# Designing a minibinder against an archaeal DUF6036 protein

A phenylalanine on one of the target's strands marks this binding site, with a mostly nonpolar patch beside it and arginines and a lysine along the far rim. The target is a DUF6036 domain-containing protein from Archaea, possibly just one domain of it, and the binder is a helical protein of 63 residues. All structures and outcomes here come from computational prediction, and real binding may differ.

Target sequence: MRTMEEILKDVCSYLNSKGIDYVLIGGIAVIAYGNPRTTVDIDIIIQLEKEDIKEFAEFLKSEGFFSDPHDLKKALDEKSHFTAEMKDTLFRIDLKGVYSKNDRRTMNNRKKIEFEGIPMFIASPEDTIAHKLLYGSEQDINDAEGIYIRQLKRLNISYLKKICKEMNVEEDLDKMQKKLNDVLNEMGEDT

Starting binder: MTALEKLDIEINFSWFFAQQRGNLDPETAKKLNKLMVRNDRADTDGKAKVLEEMKEVIDAFFQ

The binder's first helix lies across the site. Its Ile9, Phe13, Phe16 and Phe17 meet the nonpolar surface, which includes the target's Ile31, Ala32, Ile113 and Phe115. Binder Asp8 and, from the second helix, Asp40 form salt bridges with target Arg150. Both chains have a Glu5: the binder's pairs with target Arg154, and the target's with binder Arg21. Each mutant is built on, and compared with, the best design up to that point, called the working design.

## 1. Asn39 to Ser

Changing Asn39 to Ser in the binder's second helix is predicted to be very helpful, and this mutant becomes the working design. The asparagine only grazes target Arg150, and the smaller serine has no lasting contact with the target.

Elsewhere, binder Arg21 reaches target Thr3 and binder Lys55 pairs with target Glu116, while binder Asp8 and Asn12 lose their bonds to Arg150 and Phe13 leaves target Met120. A small side chain may let the binder settle differently, but this mixed exchange does not explain so large a gain.

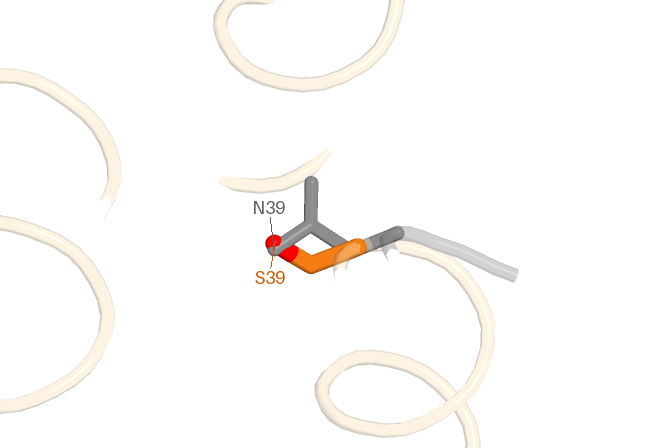
Asn39 to Ser, with the old binder laid onto the new pose, the old side chain gray and the new one orange; target residues are blue in these close-ups, though none is near enough to appear here. Throughout, dashed lines are the polar contacts of just the one model drawn; some don't hold up in repeat predictions, and the text doesn't count them.

## 2. Met1 to Gln and Ser14 to Leu

Together, Met1 to Gln and Ser14 to Leu are predicted to be harmless but no improvement, so neither is kept. At the binder's tip, methionine rests against target Lys111 and Ile113, a contact that glutamine gives up. In the first helix, Ser14 brushes target Phe115, and leucine only brushes Phe115 and Glu116. Binder Lys55 loses its salt bridge to Glu116. Both positions may be peripheral, or the two effects may cancel.

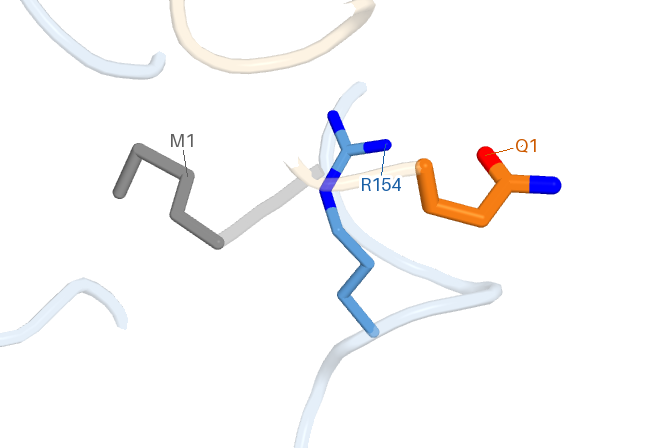
Met1 to Gln near target Arg154, with the old binder laid onto the new pose.

## 3. Phe17 to Tyr

Phe17 to Tyr, in the first helix, is predicted to be very harmful and is dropped. The phenylalanine sits among the target's Met4, Glu5, Leu8 and Phe115. Tyrosine keeps Glu5 and Phe115 but loses the nonpolar Met4 and Leu8, and other contacts shift in both directions. The added hydroxyl needs room and a hydrogen-bond partner, so it probably keeps the ring from seating in this greasy recess.

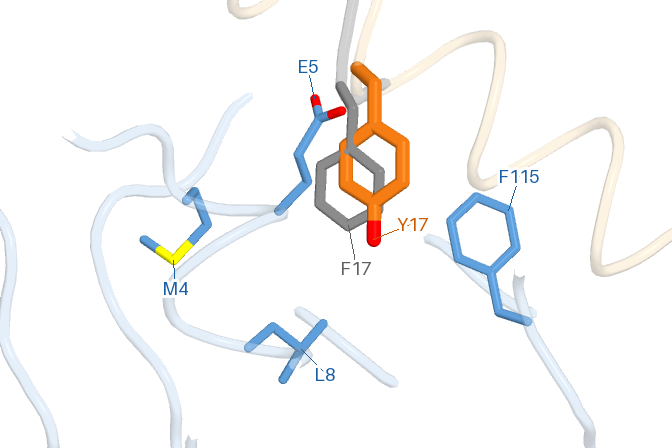
Phe17 to Tyr among target Met4, Glu5, Leu8 and Phe115.

## 4. Arg41 to Ile

The prediction for Arg41 to Ile, at the end of the second helix, is that it is helpful, and the mutation joins the working design. The arginine has no stable partner on the target by now, and isoleucine lightly touches target Lys153. Removing a positive charge near the target's Arg150, Lys153 and Arg154 plausibly eases repulsion.

Binder Asp8 also switches from Arg154 back to Arg150, Phe13 regains target Met120, and Glu10 meets target Glu114. Binder Asn12 loses contact with target Ile31 and Pro36.

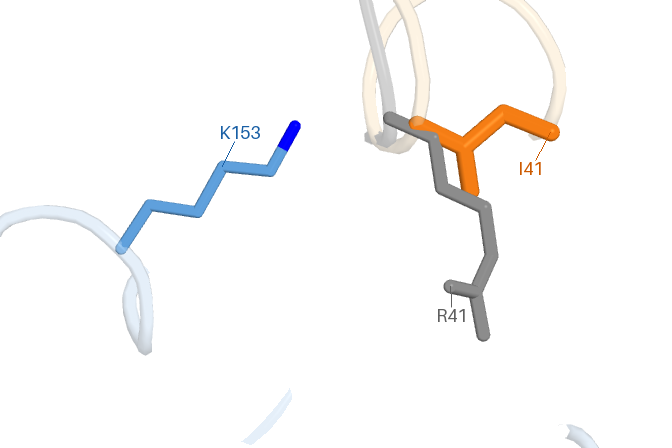
Arg41 to Ile beside target Lys153, with the old binder laid onto the new pose.

## 5. Phe17 to Ser

With Phe17 to Ser, the predicted effect is strongly harmful, and phenylalanine stays. Serine makes a hydrogen bond to target Glu5 but abandons the ring's packing against that residue, Leu8 and Phe115. Binder Asn12 recovers several contacts, which does not make up the loss. An exposed hydrogen bond competes with water and is likely a poor trade for buried nonpolar surface. Like tyrosine, serine fails to reach Leu8.

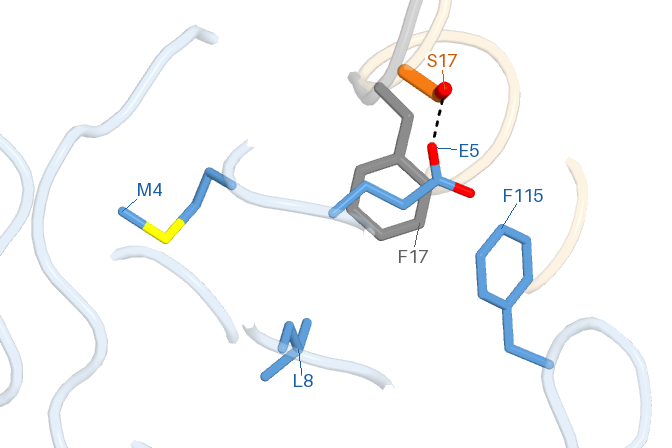
Phe17 to Ser with target Met4, Glu5, Leu8 and Phe115.

## 6. Glu5 to Ala

Replacing the binder's Glu5 with Ala is predicted to be harmful, so the working design stands. Near the start of the first helix, the glutamate both lies against target Arg154 and forms a salt bridge with it. Alanine still touches the arginine but has no charge to offer, and binder Glu10 slips away from target Glu114. Since contact with Arg154 survives, the missing charge is the likely cost.

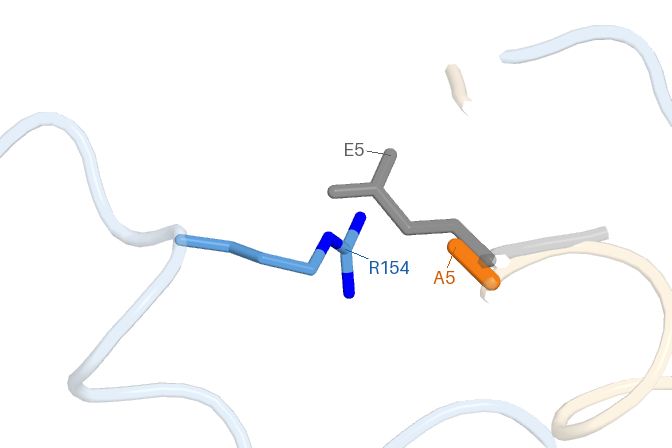
Binder Glu5 to Ala beside target Arg154.

## 7. Trp15 to Tyr

Trp15 to Tyr, in the first helix, is predicted to be harmful and is not carried forward. The broad indole ring lies against Pro36 in a target loop, whereas the smaller tyrosine ring finds no consistent contact. The neighboring binder Phe16 loses Thr38 and Thr39 of the same loop, and Asp8 loses its salt bridge to target Arg150. Proline stacks well on aromatic faces, and tryptophan may use that to steady the helix against the loop.

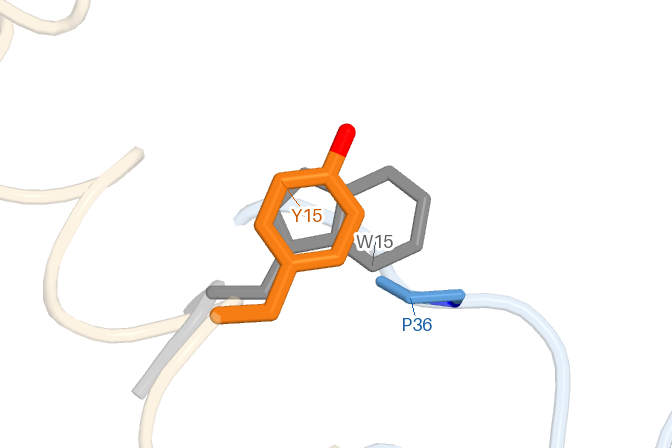
Trp15 to Tyr next to target Pro36.

## 8. Phe61 to Leu

Phe61 to Leu is predicted to be helpful, and the working design takes it on. The position is in the binder's third helix, away from the interface, and neither side chain engages the target. Contacts do not account for the gain, though leucine might suit the binder's own fold better.

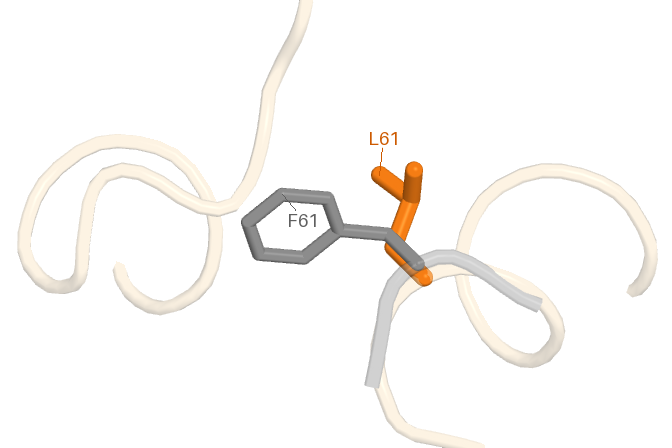
Phe61 to Leu, with no target residue close enough to be drawn.

## 9. Phe17 to Tyr

On the updated working design, Phe17 to Tyr is again predicted to be very harmful and is discarded. Tyrosine holds on to target Glu5 and Phe115 but loses Leu8, and binder Met36 comes away from target Pro36. The repeated loss of Leu8 suggests a local misfit that the mutations at binder positions 41 and 61 do not relieve.

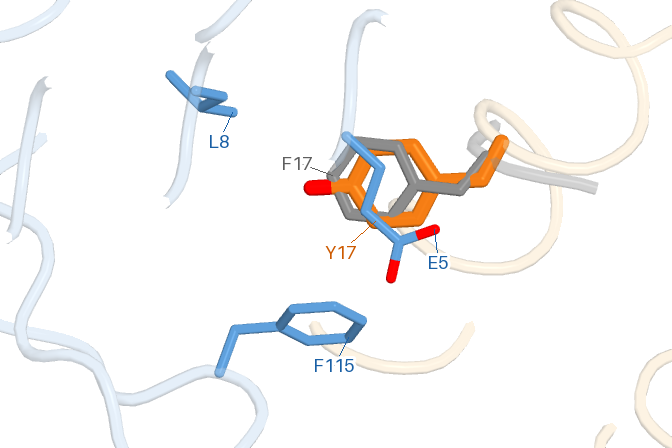
Phe17 to Tyr with target Glu5, Leu8 and Phe115.

## 10. Phe16 to Ile

A harmful effect is predicted for Phe16 to Ile in the first helix, so it is left out. Phenylalanine spans the target's Met4, Ile31, Thr38 and Thr39. Isoleucine keeps Ile31 and Thr38 and picks up Pro36 and Arg37, but loses Met4 and Thr39. Binder Asn12 gains contacts with Ile31 and Pro36, while Phe17 loses target Leu8.

Being nonpolar is apparently not enough here. The shorter, branched side chain seems unable to bridge from the loop to the target's first helix as the flat ring does.

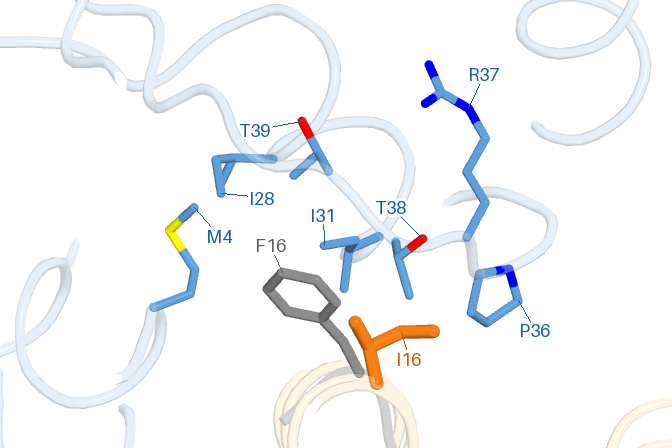
Phe16 to Ile among target Met4, Ile28, Ile31 and the loop from Pro36 to Thr39.

## 11. Gln20 to Ser

Gln20 to Ser is predicted to be harmless, and with nothing gained the working design keeps glutamine. Near the end of the first helix, glutamine leans on target Met4, which serine only just reaches. That contact appears to contribute little, as might be expected at the edge of an interface.

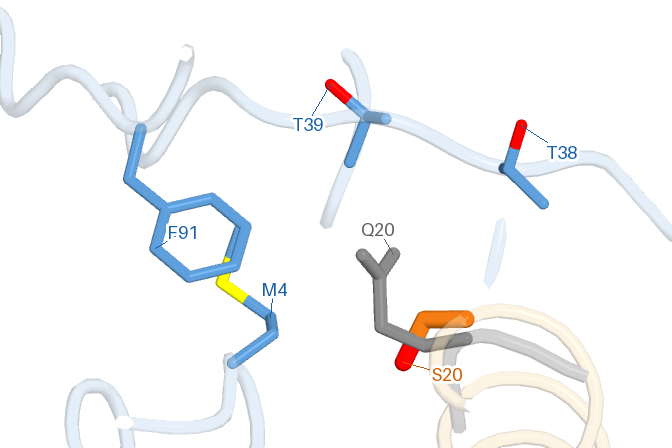
Gln20 to Ser near target Met4, Thr38, Thr39 and Phe91.

## 12. Phe17 to Tyr and Ala42 to Trp

Combining Phe17 to Tyr with Ala42 to Trp is predicted to be severely harmful, and both are dropped. In the working design, Phe17 nestles against target Glu5, Leu8 and Phe115, and Ala42, in the loop after the second helix, makes a backbone hydrogen bond to target Lys153. The mutant cannot be placed reliably on the target, so its contacts are unknown. Tyrosine is already costly alone, and whether tryptophan adds to the damage is unclear.

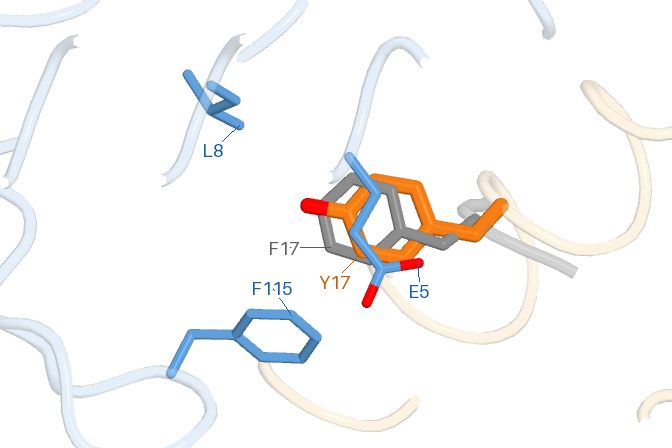
Phe17 to Tyr, one of the two mutations, with target Glu5, Leu8 and Phe115.

## 13. Glu10 to Ile and Asn23 to Leu

Glu10 to Ile with Asn23 to Leu is predicted to be helpful, and both enter the working design. In the first helix, Glu10 lies against target Glu114, acid beside acid, while isoleucine meets target Phe115 instead. Position 23, in the following loop, stays clear of the target with either side chain. Binder Arg21 loses its salt bridge to target Glu5.

Trading a like-charge neighbor for nonpolar packing is a reasonable explanation, but neither mutation is tested alone, so the credit belongs to the pair.

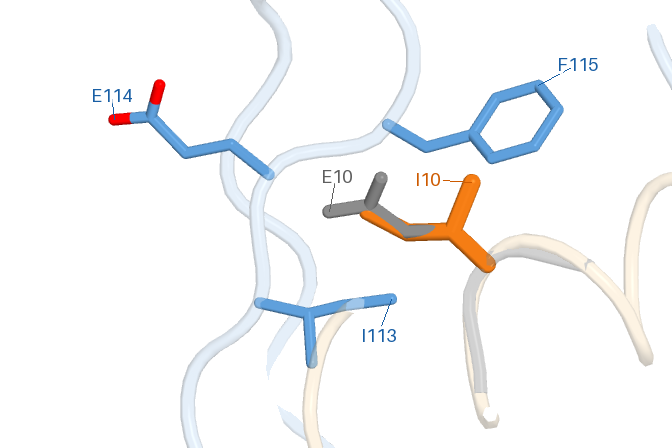
Glu10 to Ile beside target Ile113, Glu114 and Phe115.

## 14. Lys6 to Trp

Lys6 to Trp, in the first helix, is predicted to be harmful and is set aside. Lysine skims the target's Lys112 and Ile113. Tryptophan makes fuller contact, with Ile113 and Glu114, but binder Asp40 no longer rests against target Arg150. The bulky ring may nudge the binder out of position, although the contacts leave the cause uncertain.

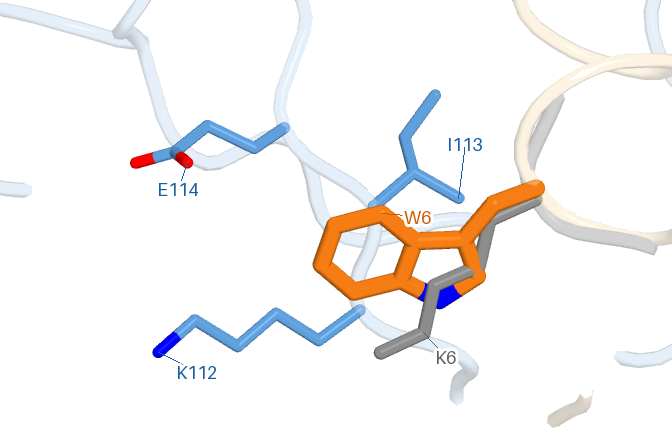
Lys6 to Trp along target Lys112, Ile113 and Glu114.

## 15. Glu5 to Lys

Turning the binder's Glu5 into Lys is predicted to be very harmful, so glutamate remains. Lysine still lies against target Arg154, but the salt bridge gives way to two positive charges close together. The order of glutamate, then alanine, then lysine fits simple electrostatics: losing the attraction hurts, and adding repulsion hurts more.

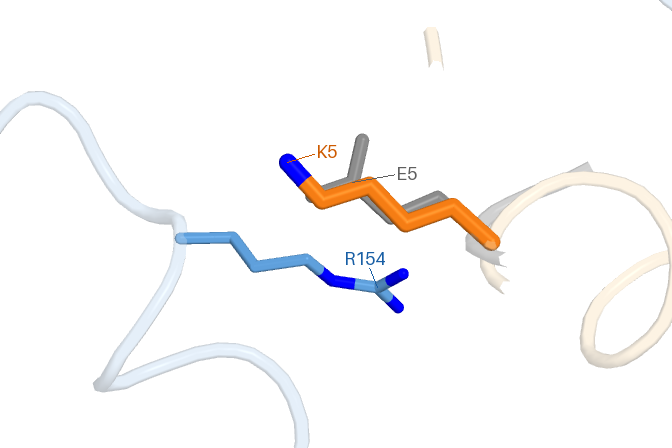
Binder Glu5 to Lys beside target Arg154.

## 16. Phe17 to Tyr and Ala42 to Leu

For Phe17 to Tyr with Ala42 to Leu, the predicted result is very harmful, and neither is kept. Tyrosine once more retains target Glu5 and Phe115 without Leu8. Leucine preserves the hydrogen bond to target Lys153, which uses the binder's backbone. Among other shifts, binder Gln19 reaches target Thr38 and Gln20 loses its hydrogen bond to the backbone of target Met4. Tyrosine could explain the whole decline, so leucine's own effect is unresolved.

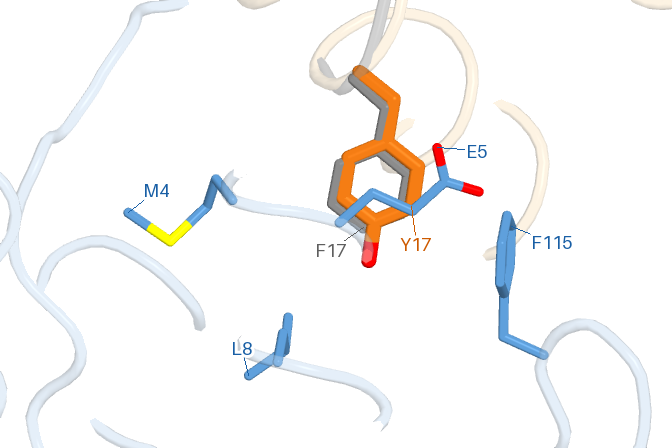
Phe17 to Tyr, one of the two mutations, among target Met4, Glu5, Leu8 and Phe115.

## What the predictions favor

The best design overall is mutant 13, which carries Glu10 to Ile, Asn23 to Leu, Asn39 to Ser, Arg41 to Ile and Phe61 to Leu. It is predicted to be far better than the start, with a confidently modelled interface.

Final binder: MTALEKLDIIINFSWFFAQQRGLLDPETAKKLNKLMVRSDIADTDGKAKVLEEMKEVIDALFQ

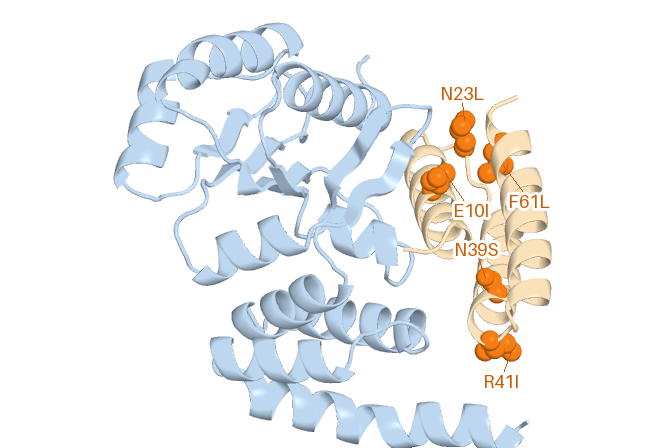
The whole final complex, with the target pale blue, the binder pale orange and the side chains that differ from the start as orange spheres.

The predictions favor an aromatic face on the binder's first helix. Phe17 reaches target Leu8 and Phe115, Phe16 spans from target Met4 to Thr38 and Thr39, and Trp15 covers target Pro36. Binder Phe13 sits among the target's Ile28, Ile31, Ala32, Ile113, Phe115, Met120 and Ile122, flanked by binder Ile9 and Ile10. Phe13 and Ile9 are never mutated, so their importance is inferred from contacts alone.

At the positive rim, the predictions favor acids: binder Glu5 for target Arg154, supported by two substitutions, and the untested Asp8 and Asp40 for target Arg150. Nearby, a small serine at binder position 39 and an uncharged isoleucine at 41 do well, and the backbone of residues 40 to 42 hydrogen-bonds to target Lys153. Binder position 20 tolerates a smaller side chain.

The substitutions to avoid in the binder, by these predictions, are tyrosine or serine at 17, the smaller side chains tried at 15 and 16, tryptophan at 6, and loss of the acid at 5, above all to a positive charge.